The target is the archaeal ribonuclease VapC.

Target sequence: MTETIVFDTEPLIAYLDDEPGSDTVEAWIDRVASGEVEGYVSPVTKTEVLYVGSRVGFRPGAVRASLERLEELGVTVSDPRACWDSAAALKEAYTMALGDAYALATADAVGGTLLVGADDDFDEVDADIVRFRDEPA

Starting minibinder sequence: HLTGEERAERARRNRRNVERLERYKREVEELLASGKLSAEGRKKAERAKARIESLLASNAGGVDLLDEQVERYEPRVRMLRRNA

Predicted structure:
Amino acid sequence: MTETIVFDTEPLIAYLDDEPGSDTVEAWIDRVASGEVEGYVSPVTKTEVLYVGSRVGFRPGAVRASLERLEELGVTVSDPRACWDSAAALKEAYTMALGDAYALATADAVGGTLLVGADDDFDEVDADIVRFRDEPA
Amino acid sequence: HLTGEERAERARRNRRNVERLERYKREVEELLASGKLSAEGRKKAERAKARIESLLASNAGGVDLLDEQVERYEPRVRMLRRNA
Repeated sequence: MTETIVFDTEPLIAYLDDEPGSDTVEAWIDRVASGEVEGYVSPVTKTEVLYVGSRVGFRPGAVRASLERLEELGVTVSDPRACWDSAAALKEAYTMALGDAYALATADAVGGTLLVGADDDFDEVDADIVRFRDEPA
Repeated sequence: HLTGEERAERARRNRRNVERLERYKREVEELLASGKLSAEGRKKAERAKARIESLLASNAGGVDLLDEQVERYEPRVRMLRRNA
């Protein structure tokens, strides 16, 4: 059975900025690049990575280039039209940001696991998630 | 099963990647020695150095270095230098 992973914002920022736990995110990306794992990212997540990456000090062009490289390695950009209504249901059912709801909805739509960080918003979510670290940076 | 040309390409890629990682390690060592890094920057630099050393050690033991394993260090080292 081919494993499928969906990347949320926090793991991708940790990967870019070499935060604690980045080696775990690197391992997932390497497995996508080898074809062992199917990787996805929501356009909403890409938007968040762009402005959060800018706030941590990366030039927007560098963040865009990093996102483009992930796609070249095999990470597929998901279609939010496939999951907008389930994202609404998730946001209503849980206390979470809209971006988190889209990330979960994306994982559900592709039948995959959502890779998240230490965000407490996911503590009570009944969903298929995996954390790359237990504590925030 | 690799052809002779495929083996040669893999070897050239591996040699190039070793050279790139050794250069990144030297840049990180220079930043650490400079005294210009913040406490946070020093911790990131020390971690990057240790992880690069681990990759080089694995390569010395026969594991090829892949482009993506090396490429991720370019933006990380650039950020360390900018923040120094």

All structures and binding changes here come from a model's assessment of each variant's interface, not from measurements.

## Trial 1: R47H+R51Y

On binder helix 2, Arg47 and Arg51 both form salt bridges with target Asp18, and Arg51 also pairs with target Glu26. Predicted binding by the R47H+R51Y variant falls far behind that of the starting design. No reliable complex emerges, plausibly because this acidic patch needs positively charged partners.

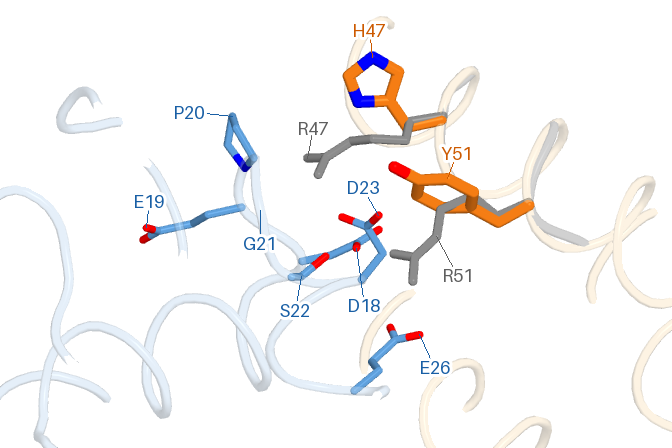
R47H+R51Y overlaid on the earlier pose, with old side chains gray, new ones orange and target residues, including Asp18 and Glu26, blue. Only one of the repeated predictions is pictured each time, with dashes for its possible hydrogen bonds; only those that persist from model to model count as bonds in the text.

## Trial 2: E68Y

Glu68, on binder helix 3, rests against target Leu73 and lies near the like-charged Asp30. Carrying E68Y, the binder is predicted to bind much better and becomes the running best. Tyr68 hydrogen-bonds to target Asp30 and packs against Asp30, Ala33, Arg69 and Leu73, while binder Pro75 gains contact with target Phe58. The ring probably helps by covering more surface and removing the charge repulsion.

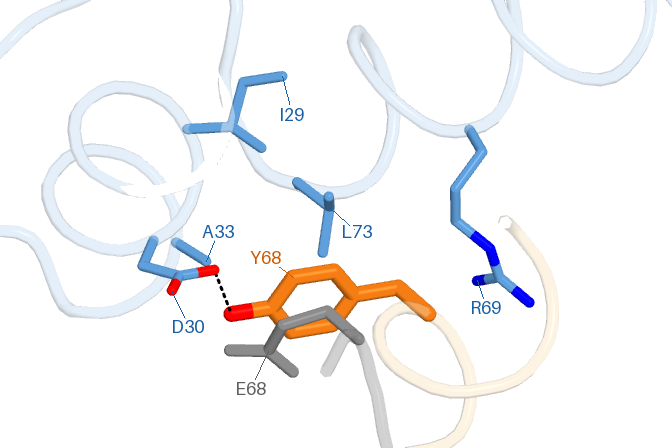
E68Y beside target Asp30, Ala33, Arg69 and Leu73.

## Trial 3: P75Y+R82K

Further along binder helix 3, Pro75 sits on target Phe58 and Arg82 grazes target Gly57. Computed affinity following P75Y+R82K turns out much lower. Lys82 hydrogen-bonds to the Gly57 backbone, but Tyr75 only brushes target Ala62, and binder Arg78 leaves target Arg59. The lost packing may outweigh the new bond.

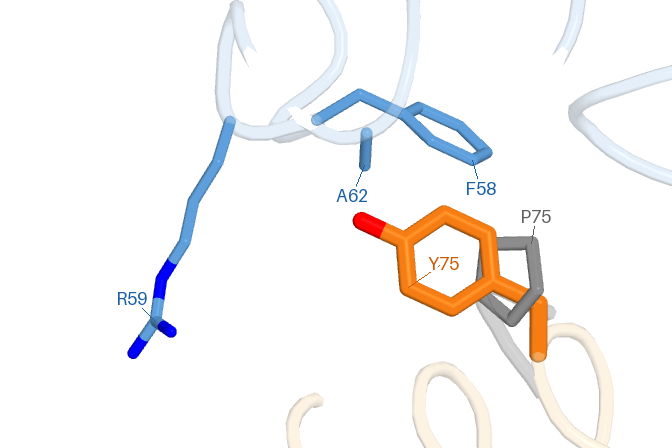
P75Y near target Phe58, Arg59 and Ala62.

## Trial 4: R78P+M79R

Binder Arg78 lies against target Arg59 despite their like charges, and Met79 covers the target loop at Gly57 and Phe58. Modelled binding with R78P+M79R trails the running best by a wide margin. The binder cannot be placed with confidence. Proline may distort helix 3, and Arg79 may be a poor substitute for a nonpolar contact.

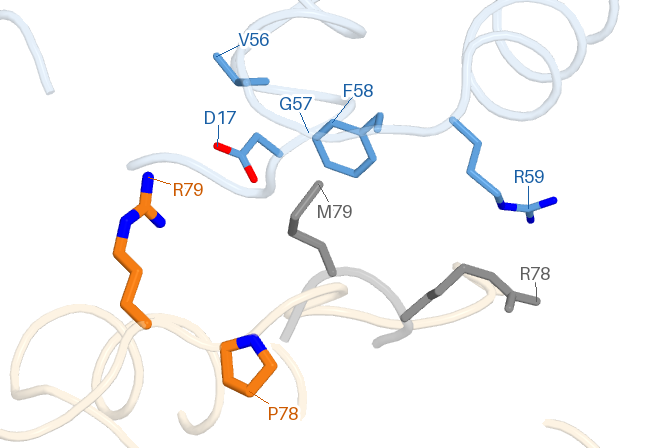
R78P+M79R overlaid on the earlier pose, by target Gly57, Phe58 and Arg59.

## Trial 5: P75L

Binder Pro75, which touches target Phe58, now changes alone. With P75L, the binder is expected to bind less well than the running best. Leu75 keeps that contact and reaches target Leu16, but binder Arg78 comes off target Arg59. The larger side chain may shift how the helix sits.

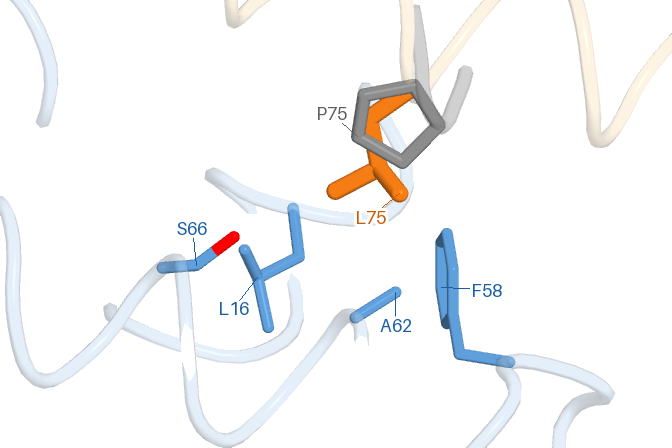
P75L near target Leu16 and Phe58.

## Trial 6: D67E+R72M

On binder helix 3, Asp67 skims target Arg69, while Arg72 hydrogen-bonds to target Tyr15 and forms salt bridges with Glu26 and Asp30. Predicted affinity after D67E+R72M is lower. Glu67 stays peripheral, and Met72 packs against target Tyr15 and Leu16. Losing the arginine's polar contacts is the likelier cause.

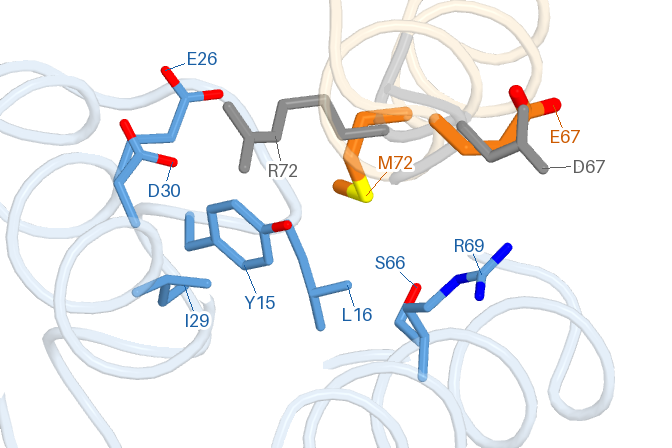
D67E+R72M with target Tyr15, Leu16, Glu26, Asp30 and Arg69.

## Trial 7: R72I+M79E

Binder Arg72 engages target Tyr15, Glu26 and Asp30, and binder Met79 rests on target Gly57 and Phe58. The R72I+M79E variant lags far behind the running best in computed binding. There is no dependable pose to inspect, but both swaps look mismatched, with a hydrocarbon facing acids and an acid facing an aromatic ring.

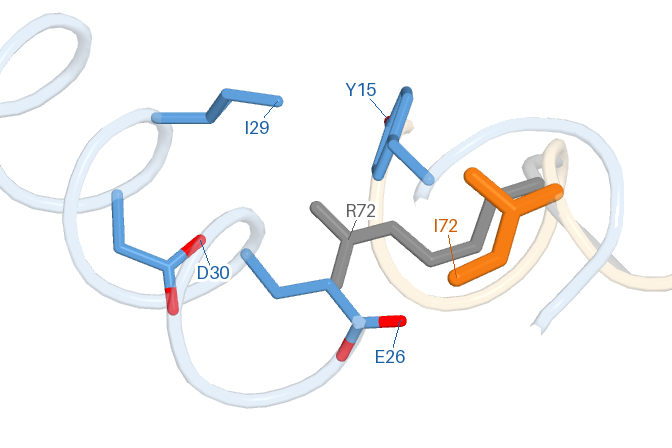
R72I overlaid on the earlier pose, near target Tyr15, Glu26 and Asp30.

## Trial 8: A48M+R51M

On binder helix 2, Ala48 hardly reaches target Asp18, whereas Arg51 pairs with target Asp18 and Glu26 and hydrogen-bonds to Ser22. Carrying A48M+R51M, the binder is strongly impaired in predicted binding. Met48 adds little, and Met51 retains only packing against target Asp23. Binder Arg47 gains a hydrogen bond to the target's Glu19 backbone, but binder Arg72 loses its bond to Tyr15. The missing salt bridges probably contribute.

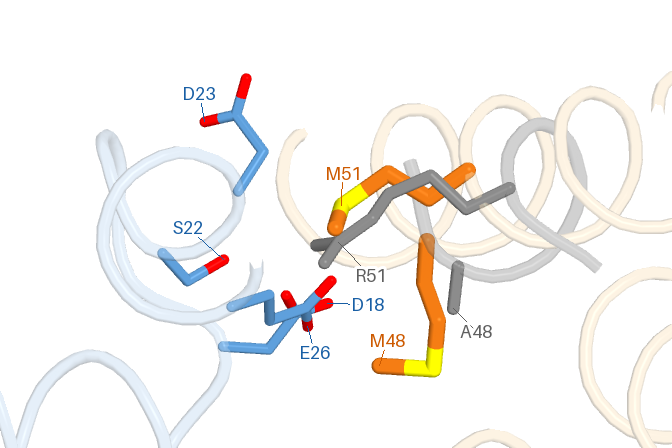
A48M+R51M beside target Asp18, Ser22, Asp23 and Glu26.

## Trial 9: R51H

This mutation isolates binder Arg51, the partner of target Asp18 and Glu26. Modelled affinity following R51H comes out lower. His51 makes only glancing contact with target Asp18 and Asp23, and is presumably too short and too weakly charged to replace arginine.

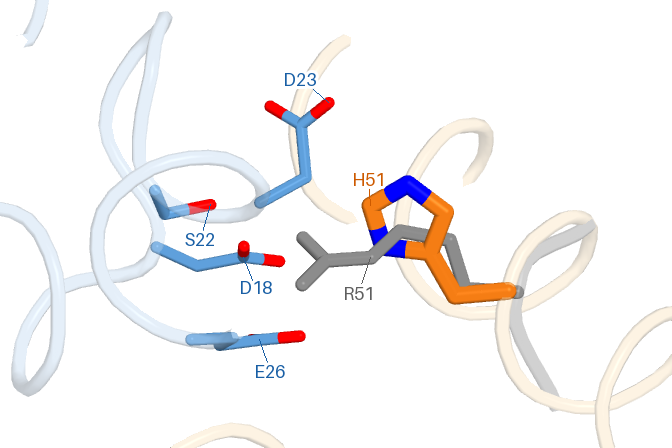
R51H facing target Asp18, Asp23 and Glu26.

## Trial 10: R76L+R82D

On binder helix 3, Arg76 pairs with target Asp18 and Glu26 and hydrogen-bonds to the Tyr15 backbone, while Arg82 just reaches target Gly57. Predicted binding by the R76L+R82D variant surpasses that of the running best, so both mutations are kept.

Leu76 packs against target Asp17 and Asp18, and Asp82 forms a salt bridge with target Arg59. Binder Arg72 takes over the links to Asp18 and the Tyr15 backbone, giving up its Tyr15 side-chain bond and Glu26 packing, and binder Arg51 loses its bond to target Ser22. The gain could reflect the new charge pair, less crowding among arginines, or both.

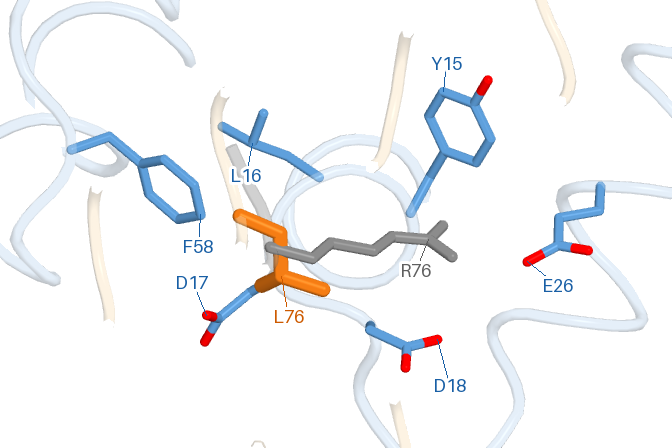
R76L among target Tyr15, Asp17, Asp18 and Glu26.

## Trial 11: K44R+L76W

Lys44, on binder helix 2, pairs with target Asp17, and binder Leu76 touches Asp17 and Asp18. With K44R+L76W, the binder is expected to bind more weakly than the running best. Arg44 keeps the salt bridge and bonds to the target's Val56 backbone, while Trp76 bonds to the Asp17 backbone and meets target Phe58. However, binder Arg47 loses its salt bridge and packing with Asp18 and its bond to target Ser22, suggesting that the added bulk displaces it.

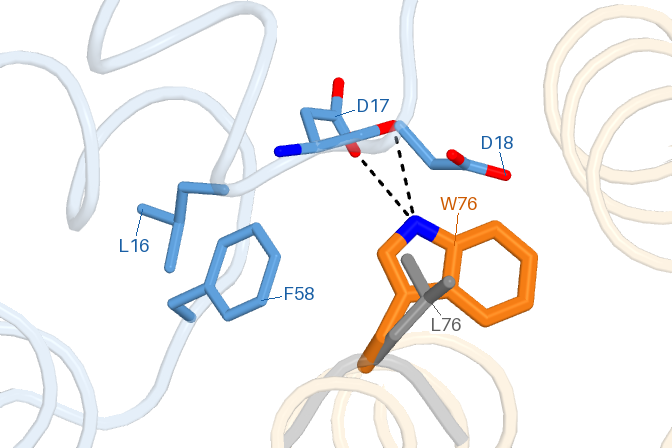
L76W beside target Asp17, Asp18 and Phe58.

## Trial 12: R47G+R51V

Binder Arg47 holds target Asp18 and Ser22, and binder Arg51 bridges to target Asp18 and Glu26. Computed affinity after R47G+R51V is far lower. No convincing pose is found. As in trial 1, removing both charges probably matters, and glycine may also loosen helix 2.

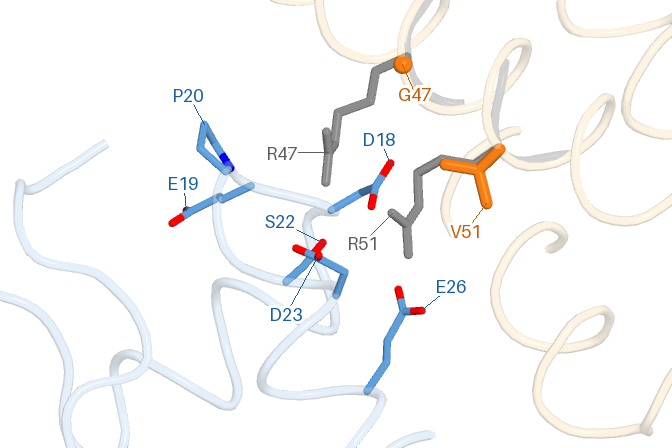
R47G+R51V overlaid on the earlier pose, near target Asp18, Ser22 and Glu26.

## Trial 13: A48K+R72G

Binder Ala48 sits at the fringe of target Asp18, while binder Arg72 now engages target Tyr15, Asp18 and Glu26. Predicted binding with A48K+R72G falls far short of the running best. The binder's placement is uncertain, but a lysine on helix 2 apparently cannot make up for the arginine lost from helix 3.

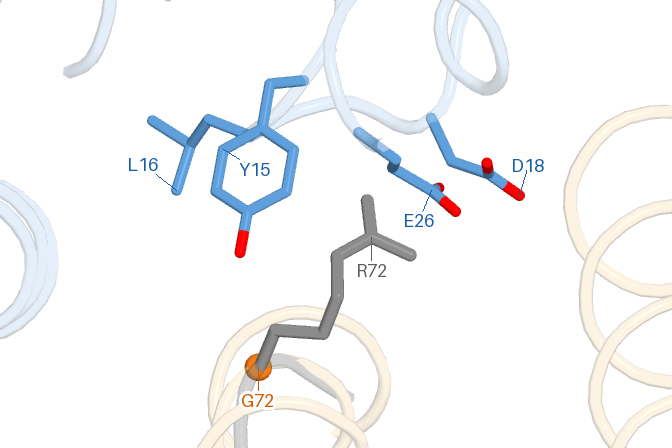
R72G overlaid on the earlier pose, by target Tyr15, Asp18 and Glu26.

## Trial 14: R47E+D82A

Binder Arg47 and Asp82 form salt bridges with target Asp18 and Arg59, respectively. Carrying R47E+D82A, the binder is greatly weakened in modelled binding. Its new contacts cannot be read reliably, though Glu47 would likely repel Asp18, and Ala82 has no charge to offer Arg59.

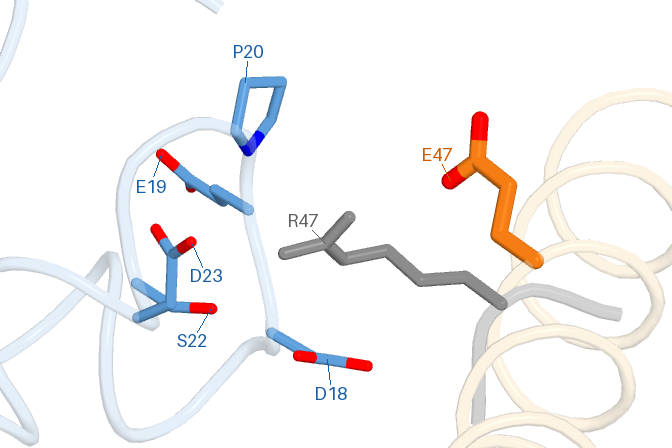
R47E near target Asp18, Glu19 and Ser22.

## Trial 15: P75L+D82Y

Binder Pro75 and Asp82 meet the same target loop, at Phe58 and Arg59. Expected affinity following P75L+D82Y drops sharply. The model gives no trustworthy complex. P75L was already unfavorable alone, and losing the Asp82 salt bridge may compound the problem.

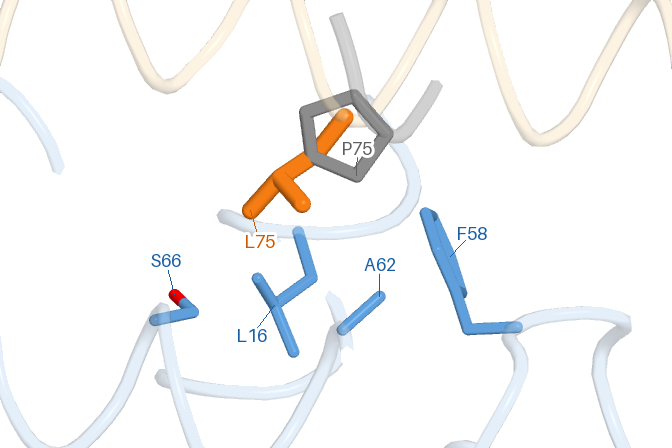
P75L with target Leu16, Phe58, Ala62 and Ser66.

## Trial 16: L76I+R78E

Binder Leu76 lies against target Asp17 and Asp18, and binder Arg78 still abuts the positive target Arg59. Predicted binding by the L76I+R78E variant exceeds that of the running best, and both mutations are kept. Ile76 packs against target Phe58, Glu78 forms a salt bridge with Arg59, and binder Arg72 regains its packing against target Glu26. Turning repulsion into attraction and finding a nonpolar partner could both contribute.

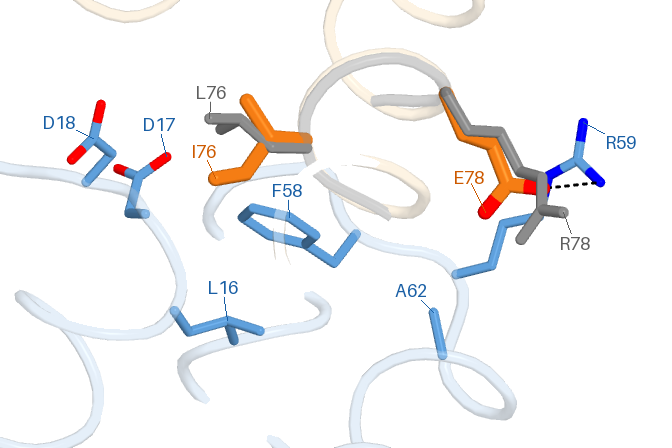
L76I+R78E beside target Asp17, Asp18, Phe58 and Arg59.

## What the target wants from a binder

The overall best design carries E68Y+R76I+R78E+R82D. It has a confidently modelled interface and is predicted to bind far better than the start.

Final sequence: HLTGEERAERARRNRRNVERLERYKREVEELLASGKLSAEGRKKAERAKARIESLLASNAGGVDLLDYQVERYEPIVEMLRDNA

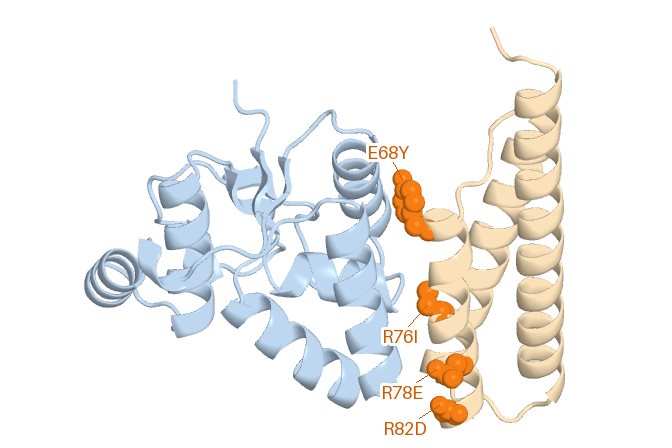
The final complex, with the target pale blue, the binder pale orange and side chains that differ from the start as orange spheres.

The predictions favor long, positive side chains facing the target's acidic patch: binder Arg47, Arg51 and Arg72 around target Asp18 and Glu26, and Lys44 by target Asp17. At binder position 68, they strongly prefer tyrosine to glutamate beside target Asp30, Ala33 and Leu73.

Around target Phe58, they favor the modestly sized nonpolar binder residues Pro75, Ile76 and Met79, with acids at binder positions 78 and 82 to meet target Arg59. The preferences at 76, 78 and 82 come from paired mutations, so their individual contributions are unresolved.

The predictions argue against removing the arginines at binder positions 47, 51 and 72, placing like charges face to face, and enlarging Pro75. More tentatively, they disfavor tryptophan at 76, a charge at 79, and new glycines or prolines within the binding helices.